# Fitting a helical minibinder to the sheet of an NTF2 family protein

The surface this binder covers is a set of neighbouring β-strands, where hydrophobic and aromatic side chains lie among polar and charged ones. It belongs to a nuclear transport factor 2 (NTF2) family protein from Chelativorans xinjiangense, and the binder is a helical miniprotein of 88 residues.

Target sequence: MSELGLEQLEQWLAGYKHSWEKQDVDAFVSLYTDDAVYVDRPFSEPVQARDFHRFWTELATRQAQNHIEFEVLGVNGPVGIAHFRANYYRTTTGEHRTGDGIFVLSFDESGRCRVFREWQHWYPVDGKPAR

Starting binder: MEELLELILELYNRIKEVKDSEDGDEFEEEMEYILQKLEYIYYLLIAAKENGINLSDRIKEFAEDRYEQAKEEAEELFEEMEEEEEEE

Folding the sequences together gives this model.
């Protein structure tokens, strides 16, 4: 699909919400193309699609009680931008964390995400910024 | 949009210079927090521009609000740093 519609982006984001909140790794991987890349911080090393299942499986061990909400900020052609606000508990320390950031998403003609980039800003719920 | 991008970069660079100096050690985490906020709104604006999403008043408003927050936080932090230097 060479043009992303608002409803299609919202459906994709609902899929992301489902996969992350339920920690359904197979559902998460299904959102992306076979050649997709995932960049979870600016300038970080991309995670390649062949590693997504391992990456998200490992992530799920460190997070519990996940929740995320989205606001679409814009769409044009195959690209969508959304603001997210999220929270989870870090399983290793019990720390409740709150996140705020953006997704910049590029899609292929099938409606699966080919390039996922996020800028994110997290802090502990009980006070001081974690980062 | 170009004006806001320049303002974000100027503030980012100023904070980065202080953070990398000897004066920055005590407040490193606070400055890093502000730098991350500036990085993410800068990327948002670049992504919107490069992808033709510049008609969204929401993106501009979103970035402006967060820039003003970062600016106020940095000013308060720099004032606190100056007071501690004078007391030492």
């Amino acid at each position: 699909m060479s043009e992303l519609g608002l409803e299609q982006l919202e459906q994709w984001l609902a899929g992301y919400k489902h996969s992350w909140e339920k920690q359904d790794v197979d559902a998460f991987v299904s959102l992306y193309t076979d050649d997709a890349v995932y960049v979870d911080r600016p300038f970080s090393e991309p995670v390649q699609a062949r590693d997504f299942h391992r990456f998200w499986t490992e992530l799920a061990t460190r997070q519990a009680q996940n929740h995320i909400e989205f606001e679409v900020l814009g769409v044009n052609g195959p690209v969508g931008i959304a603001h997210f606000r999220a929270n989870y508990y870090r399983t290793t320390t019990g720390e409740h964390r709150t996140g705020d950031g953006i997704f910049v998403l590029s899609f292929d003609e099938s409606g699966r995400c080919r390039v996922f980039r996020e800028w994110q800003h997290w802090y502990p719920v009980d006070g001081k910024p974690a980062r | 949009m170009e004006e806001l991008l320049e303002l974000i970069l100027e503030l980012y660079n100023r904070i980065k210079e202080v953070k990398d100096s000897e004066d920055g050690d005590e407040f490193e985490e606070e400055m890093e927090y502000i730098l991350q906020k500036l990085e993410y709104i800068y990327y948002l604006l670049i992504a919107a521009k490069e992808n033709g999403i510049n008609l969204s008043d929401r993106i501009k408003e979103f970035a402006e609000d967060r820039y003003e927050q970062a600016k106020e936080e940095a000013e308060e932090l720099f004032e606190e740093m100056e007071e501690e230097e004078e007391e030492e």

Every structure and every change in binding here comes from a computational model, and none is measured. Each trial mutates the reference, meaning the best design so far, and the mutations are carried forward only if the variant ranks above it. Mutated positions always belong to the binder.

## The end of helix 2 and its surroundings

Q: Trial 1 changes N to L at position 51, at the end of helix 2. The asparagine packs on target V79 and shares a backbone hydrogen bond with target N76. Does this weaken the predicted interaction?

A: Yes, it weakens it. The model cannot place the variant with confidence. Leucine might seem a good match for a valine, but this spot probably prefers a polar amide, which often helps finish a helix.

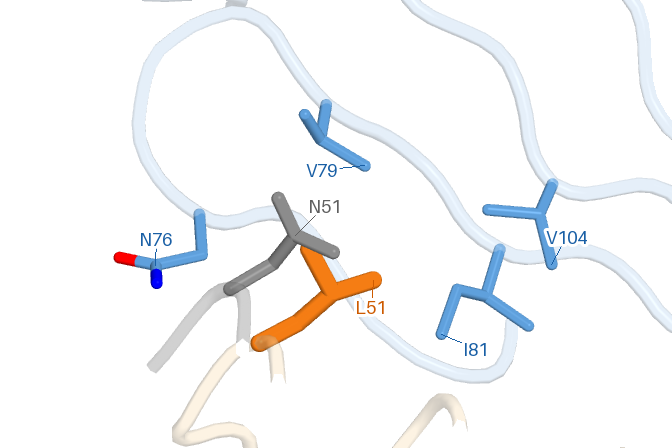
N to L at position 51 beside target N76, V79, I81 and V104, with the old side chain gray, the new one orange and target residues blue. In every panel, a dashed line is a polar contact in that particular model; only those that persist from model to model count as bonds in the text.

Q: Trial 2 pairs N to L at position 51 with Y to R at position 33, a helix 2 tyrosine that grazes target H121, Y123, P129 and R131. True or false: this variant would outperform the reference in predicted binding.

A: False, it would underperform, again without a reliable pose. The leucine is unfavorable by itself, so little can be concluded about the arginine.

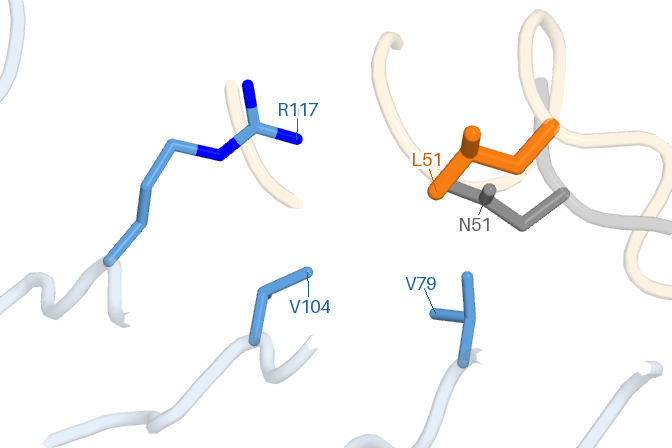
N to L at position 51 with target V79, V104 and R117.

Q: Trial 3 changes G to L at position 52, in the loop after helix 2, where the glycine just reaches target N76. Does this improve predicted binding, or is it a liability?

A: It is a serious liability, and no convincing complex emerges. Glycine allows backbone angles that strain other residues, and this turn may depend on them.

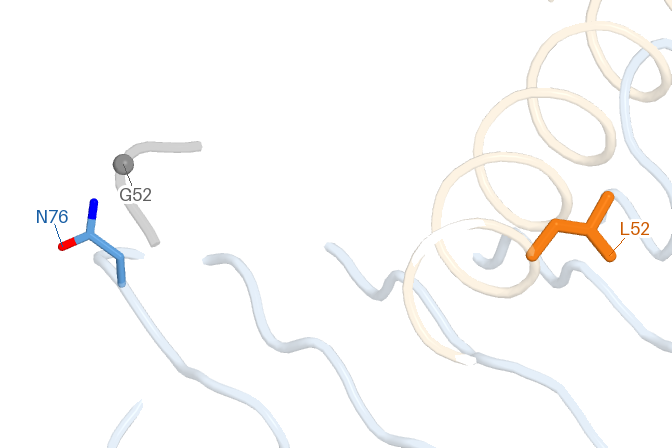
G to L at position 52, laid onto the reference pose beside target N76.

Q: Trial 4 changes Y to G at position 43, removing a helix 2 ring that rests on target W119. True or false: this would cost the binder some predicted binding.

A: True, binding is lost in the model, and the pose becomes uncertain. Glycine offers the tryptophan no side chain and tends to destabilize helices, and either could be the cause.

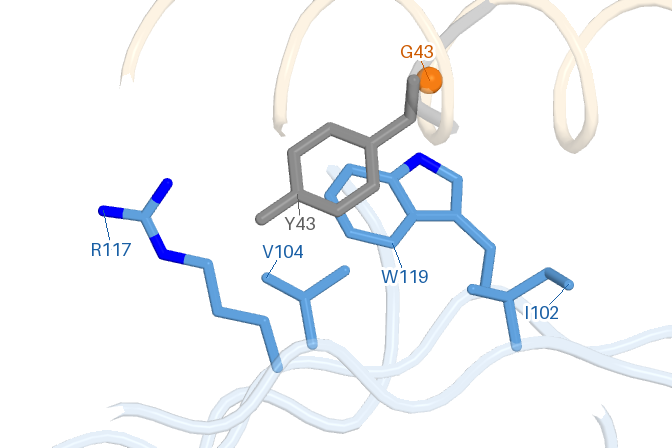
Y to G at position 43 with target I102, V104, R117 and W119.

Q: Trial 5 combines A to N at position 48 with R to E at position 66. The alanine, in helix 2, brushes target I81. The arginine, in helix 3, forms a salt bridge with target D100 but lies near the like-charged target R85. Does the pair weaken the modelled interaction?

A: Yes, it does, leaving no trustworthy pose. Glutamate could repel D100, and asparagine may suit an isoleucine neighbour poorly, but the effects cannot be separated.

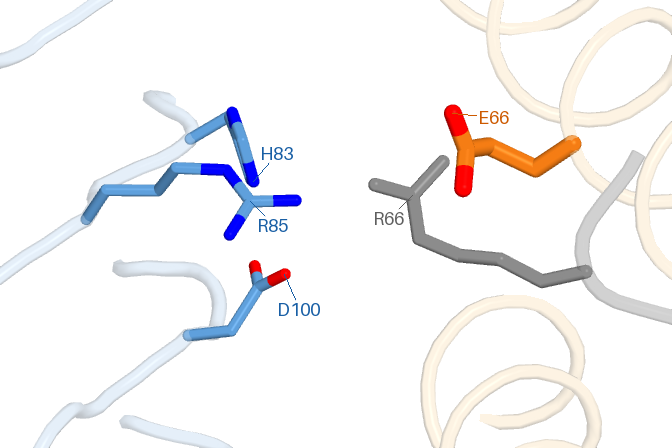
R to E at position 66 with target H83, R85 and D100.

Q: Trial 6 makes A to L at position 48, next to target I81, and R to H at position 58, a helix 3 arginine salt-bridged to target E71. True or false: the variant is predicted to outperform the reference.

A: False, it is predicted to underperform, and its placement is unresolved. Histidine is shorter and mostly uncharged, so it would be a poor partner for E71. Crowding by the leucine is also possible.

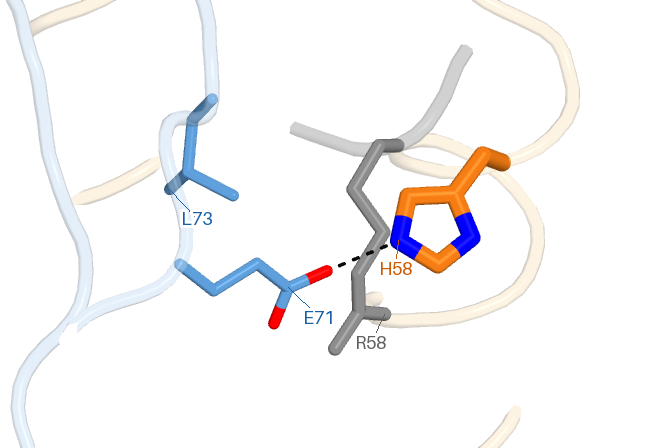
R to H at position 58 with target E71 and L73.

## Helix 2 and the loops on either side

Q: Trial 7 makes E to F at position 32 and A to N at position 47, both in helix 2. The glutamate has no steady target contact, and the alanine packs on target V104. Do these mutations improve predicted binding, or are they a liability?

A: They improve it, and the variant becomes the reference. The pose shifts, with F32 packing on target V125 and N47 still against V104. Binder Y33 also reaches V125, while binder Q36 packs on target W119 and binder E39 hydrogen-bonds to it. A new hydrophobic foothold is a plausible reason, though neither mutation is tested alone.

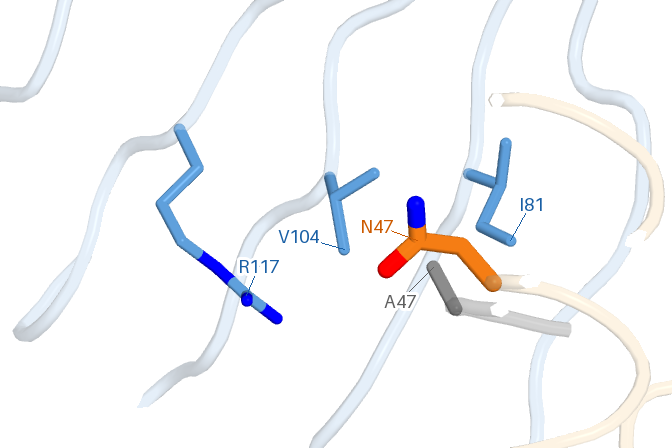
A to N at position 47 with target I81, V104 and R117.

Q: Trial 8 tries G to L at position 52 in the shifted pose, where the glycine makes a backbone hydrogen bond with target N76. True or false: this would cost predicted binding.

A: True, the predicted loss is large, and the model settles on no clear arrangement. The same result in two backgrounds supports the idea that the turn needs glycine.

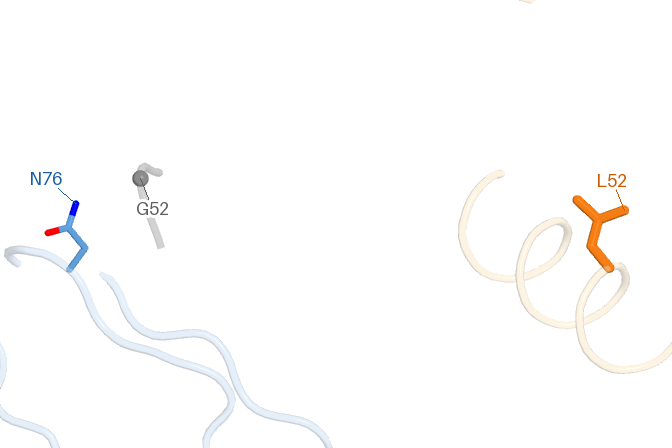
G to L at position 52, overlaid on the reference pose near target N76.

Q: Trial 9 combines D to F at position 25, a loop residue with no steady target partner, and N to D at position 51, which still meets target N76 and V79. Does this weaken the computed interaction?

A: Yes, severely, and the docking is uncertain. Aspartate keeps the shape of asparagine but puts a charge beside V79. That fits a preference for a neutral amide, although the phenylalanine may share the blame.

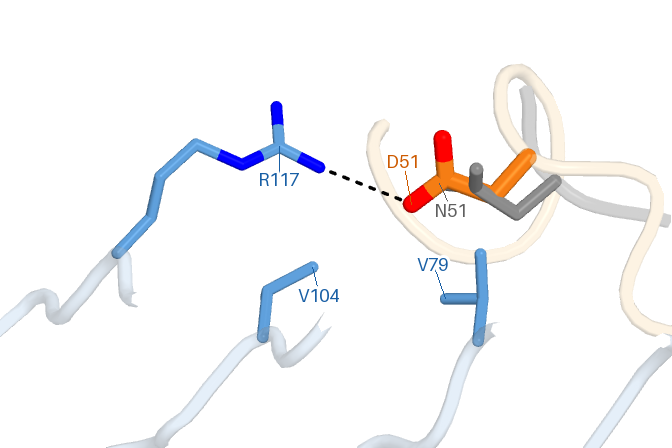
N to D at position 51 with target V79, V104 and R117.

Q: Trial 10 makes L to V at position 55, a loop residue lying on target L73, and R to M at position 58, the partner of target E71. True or false: this variant would beat the reference in predicted binding.

A: False, it would fall short. V55 loses steady contact, and M58 packs on L73 in place of the salt bridge. Binder Y40 gains a hydrogen bond to target D100, while binder E39 loses its bond to W119. The new packing apparently cannot repay what is lost.

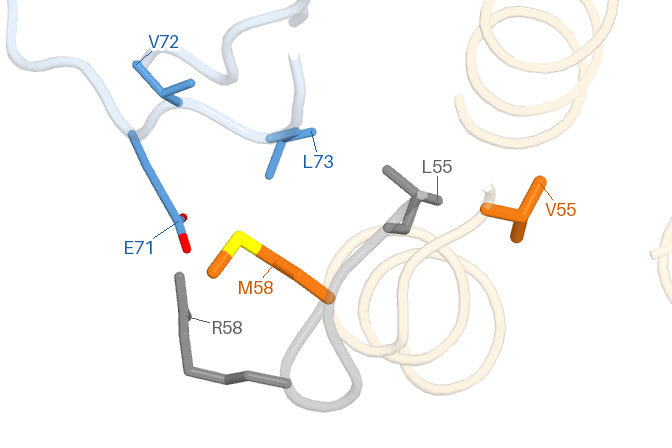
R to M at position 58 and L to V at position 55 with target E71, V72 and L73.

Q: Trial 11 makes L to K at position 44 and A to M at position 48, helix 2 residues that respectively pack on target L73 and skim target I81. Is this a predicted improvement or a liability?

A: It is a major liability in the model, which finds no dependable pose. Burying a lysine against hydrophobic residues is likely costly, and methionine may be too large for the alanine's space.

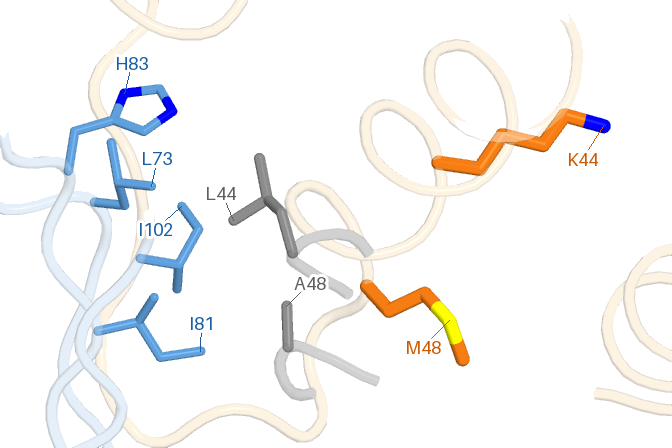
L to K at position 44 and A to M at position 48, laid onto the reference pose with target L73, I81, H83 and I102.

Q: Trial 12 changes E to D at position 28, early in helix 2, where the glutamate lightly touches target R131. True or false: this would cost some predicted binding.

A: False, it gains predicted binding and becomes the reference. D28 lightly touches target K128 instead, and binder Y33 loses its packing on V125. The shorter acid may sit better by this basic loop, but the contacts do not really explain the gain.

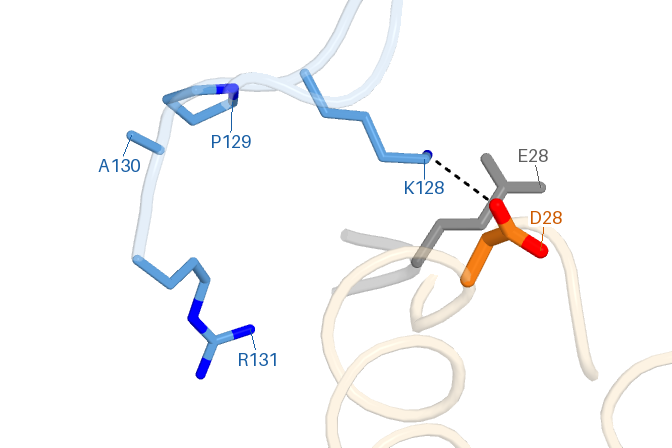
E to D at position 28 with target K128, P129, A130 and R131.

## The helices and loops across the binding face

Q: Trial 13 combines D to R at position 20, a helix 1 residue without steady target contact, and Q to S at position 36, which packs on target W119. Does this weaken the predicted interaction?

A: Yes, it weakens it. R20 finds no partner, and S36 packs on target H121 instead. Binder Y40 gains a hydrogen bond to target D100 and yields its packing on target H83 to binder F62. Binder E39 loses its bond to W119, and binder Y43 leaves target E118. Serine may be too short to support this region.

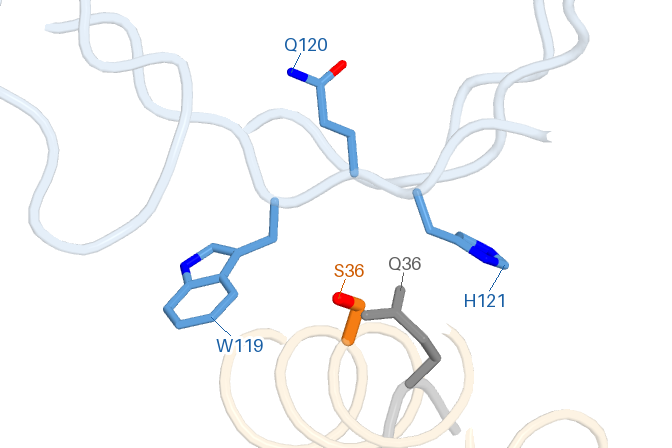
Q to S at position 36 with target W119, Q120 and H121.

Q: Trial 14 makes R to E at position 66 and L to V at position 77, both in helix 3 and neither steadily touching the target in this reference. True or false: the variant would outperform the reference in the model.

A: False, it would underperform. Neither new residue makes steady contact, and binder Q36 slips off target W119. The cause is unclear and may be indirect, involving overall charge or the weaker helix preference of valine.

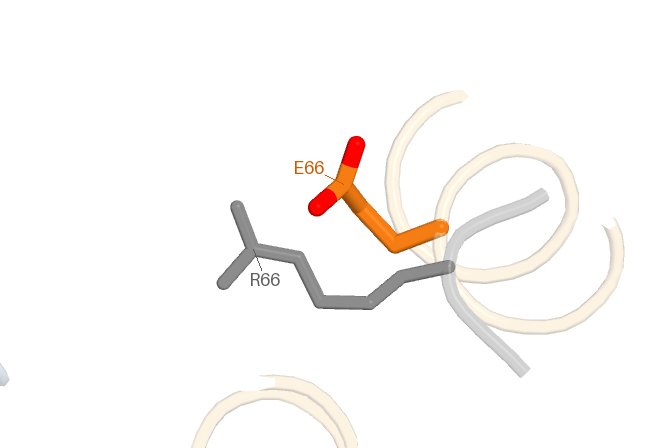
R to E at position 66, with no target residue close enough to draw.

Q: Trial 15 makes I to Q at position 53 and L to V at position 55. In this loop, the isoleucine nestles against target G74, V75, N76, V79, G80 and I81, and the leucine against target L73. Does the pair improve predicted binding, or is it a liability?

A: It is a severe liability, with no credible pose. A polar glutamine probably cannot replace the hydrophobic anchor at 53, though the valine may contribute too.

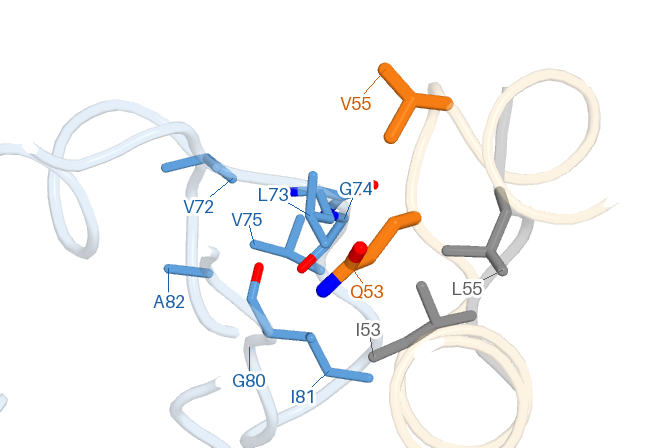
I to Q at position 53 and L to V at position 55, laid onto the reference pose along target V72 to V75 and G80 to A82.

Q: Trial 16 pairs Q to S at position 36, on target W119, with F to L at position 62, a helix 3 residue currently lacking steady contact. True or false: this would cost predicted binding.

A: True, binding is lost in the model. S36 only grazes W119 and H121, L62 has no steady partner, and binder F32 gains packing on target H121. Both variants with serine at 36 fare worse, which casts suspicion on it without isolating it.

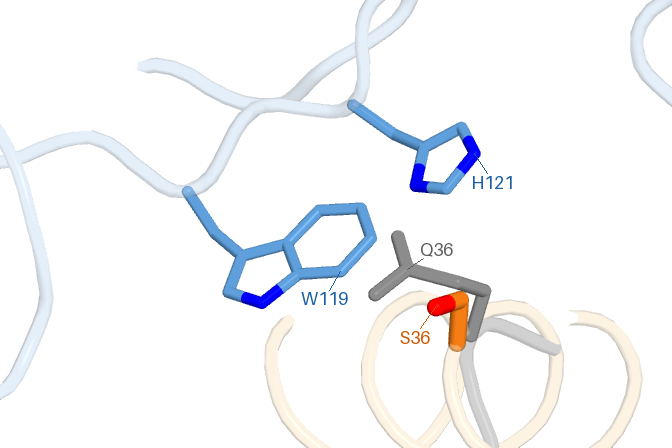
Q to S at position 36 with target W119 and H121.

Q: Trial 17 makes K to Y at position 19 in helix 1, and M to L at position 31 and Y to V at position 40 in helix 2. Only Y40 has steady contacts, hydrogen-bonding to target H83 and packing on target H83, I102 and W119. Does this set weaken the predicted interaction?

A: No, the predicted interaction tightens greatly, and this becomes the reference. The pose shifts, and V40 packs on target G101, I102, W119, Q120 and H121. Y19 grazes target P129, while L31 has no steady contact. Binder F32 now packs on P129, and binder Y33 packs on and hydrogen-bonds to H121. Binder Q36 and E39 lose their contacts with W119, and binder Y43 leaves I102. The smaller valine may let the helix settle closer, but the credit belongs to the three mutations together.

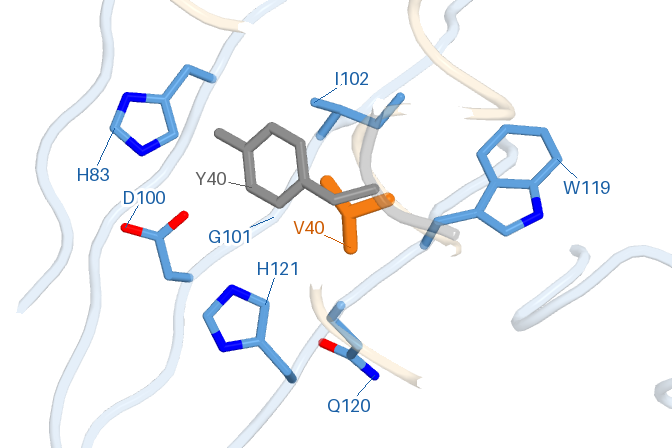
Y to V at position 40 with target H83, D100 to I102 and W119 to H121.

Q: Trial 18 changes K to N at position 37, a helix 2 lysine lying against target H121. True or false: the variant is expected to bind better than the reference.

A: False, it is expected to bind less well. N37 still packs on H121, but binder Y33 loses its hydrogen bond there. The longer lysine may help hold that arrangement together.

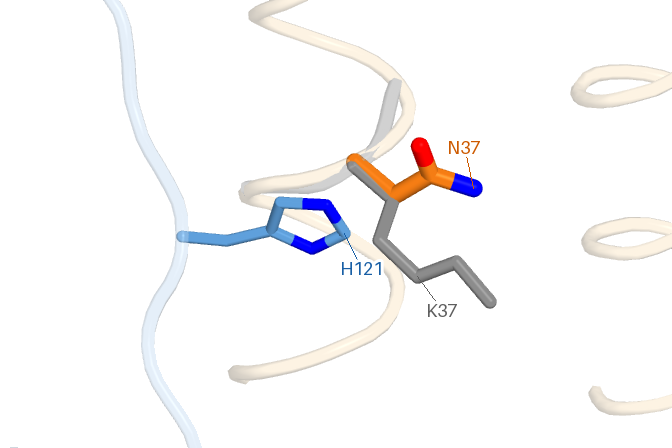
K to N at position 37 with target H121.

Q: Trial 19 combines D to E at position 25, a loop residue without steady contact, and F to L at position 62, which now packs on target H83. Does this improve predicted binding, or is it a liability?

A: It improves it, and both mutations are kept. E25 packs on target R131, while L62 makes no steady contact. The longer acid's reach toward the arginine is a plausible reason, although it is not tested alone.

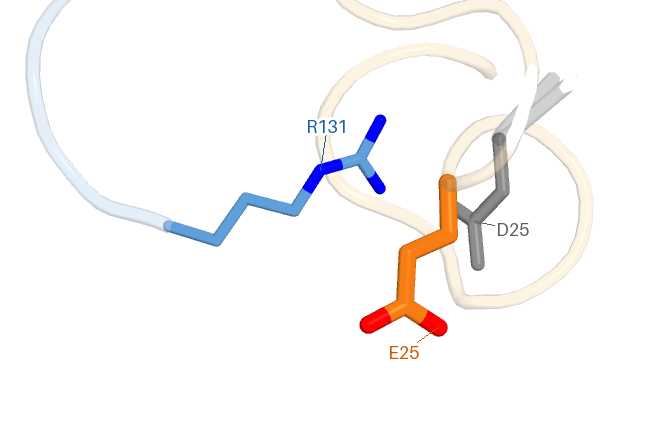
D to E at position 25 with target R131.

## The interface as a whole

The trial 19 design is the best overall. It ranks far above the start and has a confidently predicted interface. It carries Y19, E25, D28, L31, F32, V40, N47 and L62.

Final binder: MEELLELILELYNRIKEVYDSEDGEEFDEELFYILQKLEVIYYLLINAKENGINLSDRIKELAEDRYEQAKEEAEELFEEMEEEEEEE

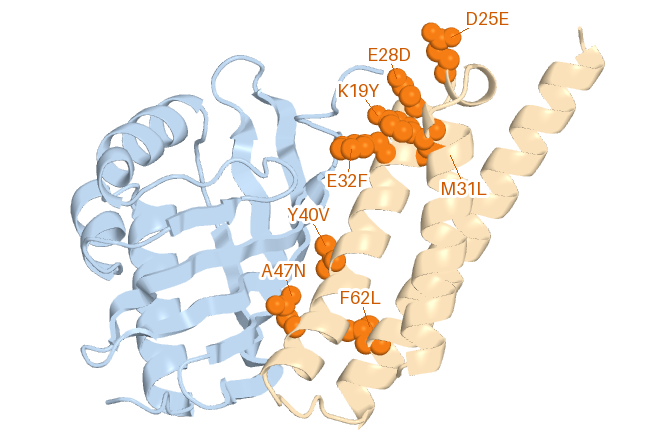
The final complex, with the target pale blue, the binder pale orange and the side chains that differ from the start as orange spheres.

The predictions favor a binder that lays a largely hydrophobic face along the sheet. Binder V40 fits between target G101 and H121, Y43 covers target W119, L44 meets target L73 and I102, and N47 rests on target V104. At one end, the model prefers a neutral amide at 51, glycine at 52 and a hydrophobic residue at 53 against target G74 to I81. Binder I59 adds packing on L73.

At the other end, the favored design brings aromatic F32 and Y33 to target H121 through P129, with the long side chains of Q36 and K37 beside H121. Acidic residues face the basic loop: binder D28 forms a salt bridge with target K128, and E25 lies on target R131, to which Y19 and S21 make backbone hydrogen bonds. Binder R58 and R66 pair with the acidic target E71 and D100.

The clearest things to avoid, on these predictions, are leucine at 51 or 52, glycine at 43 and asparagine at 37. Evidence from combined mutations also argues, less directly, against charge at 44 or 51, a polar residue at 53, larger residues at 48, shorter ones at 36 or 55, and giving up either arginine.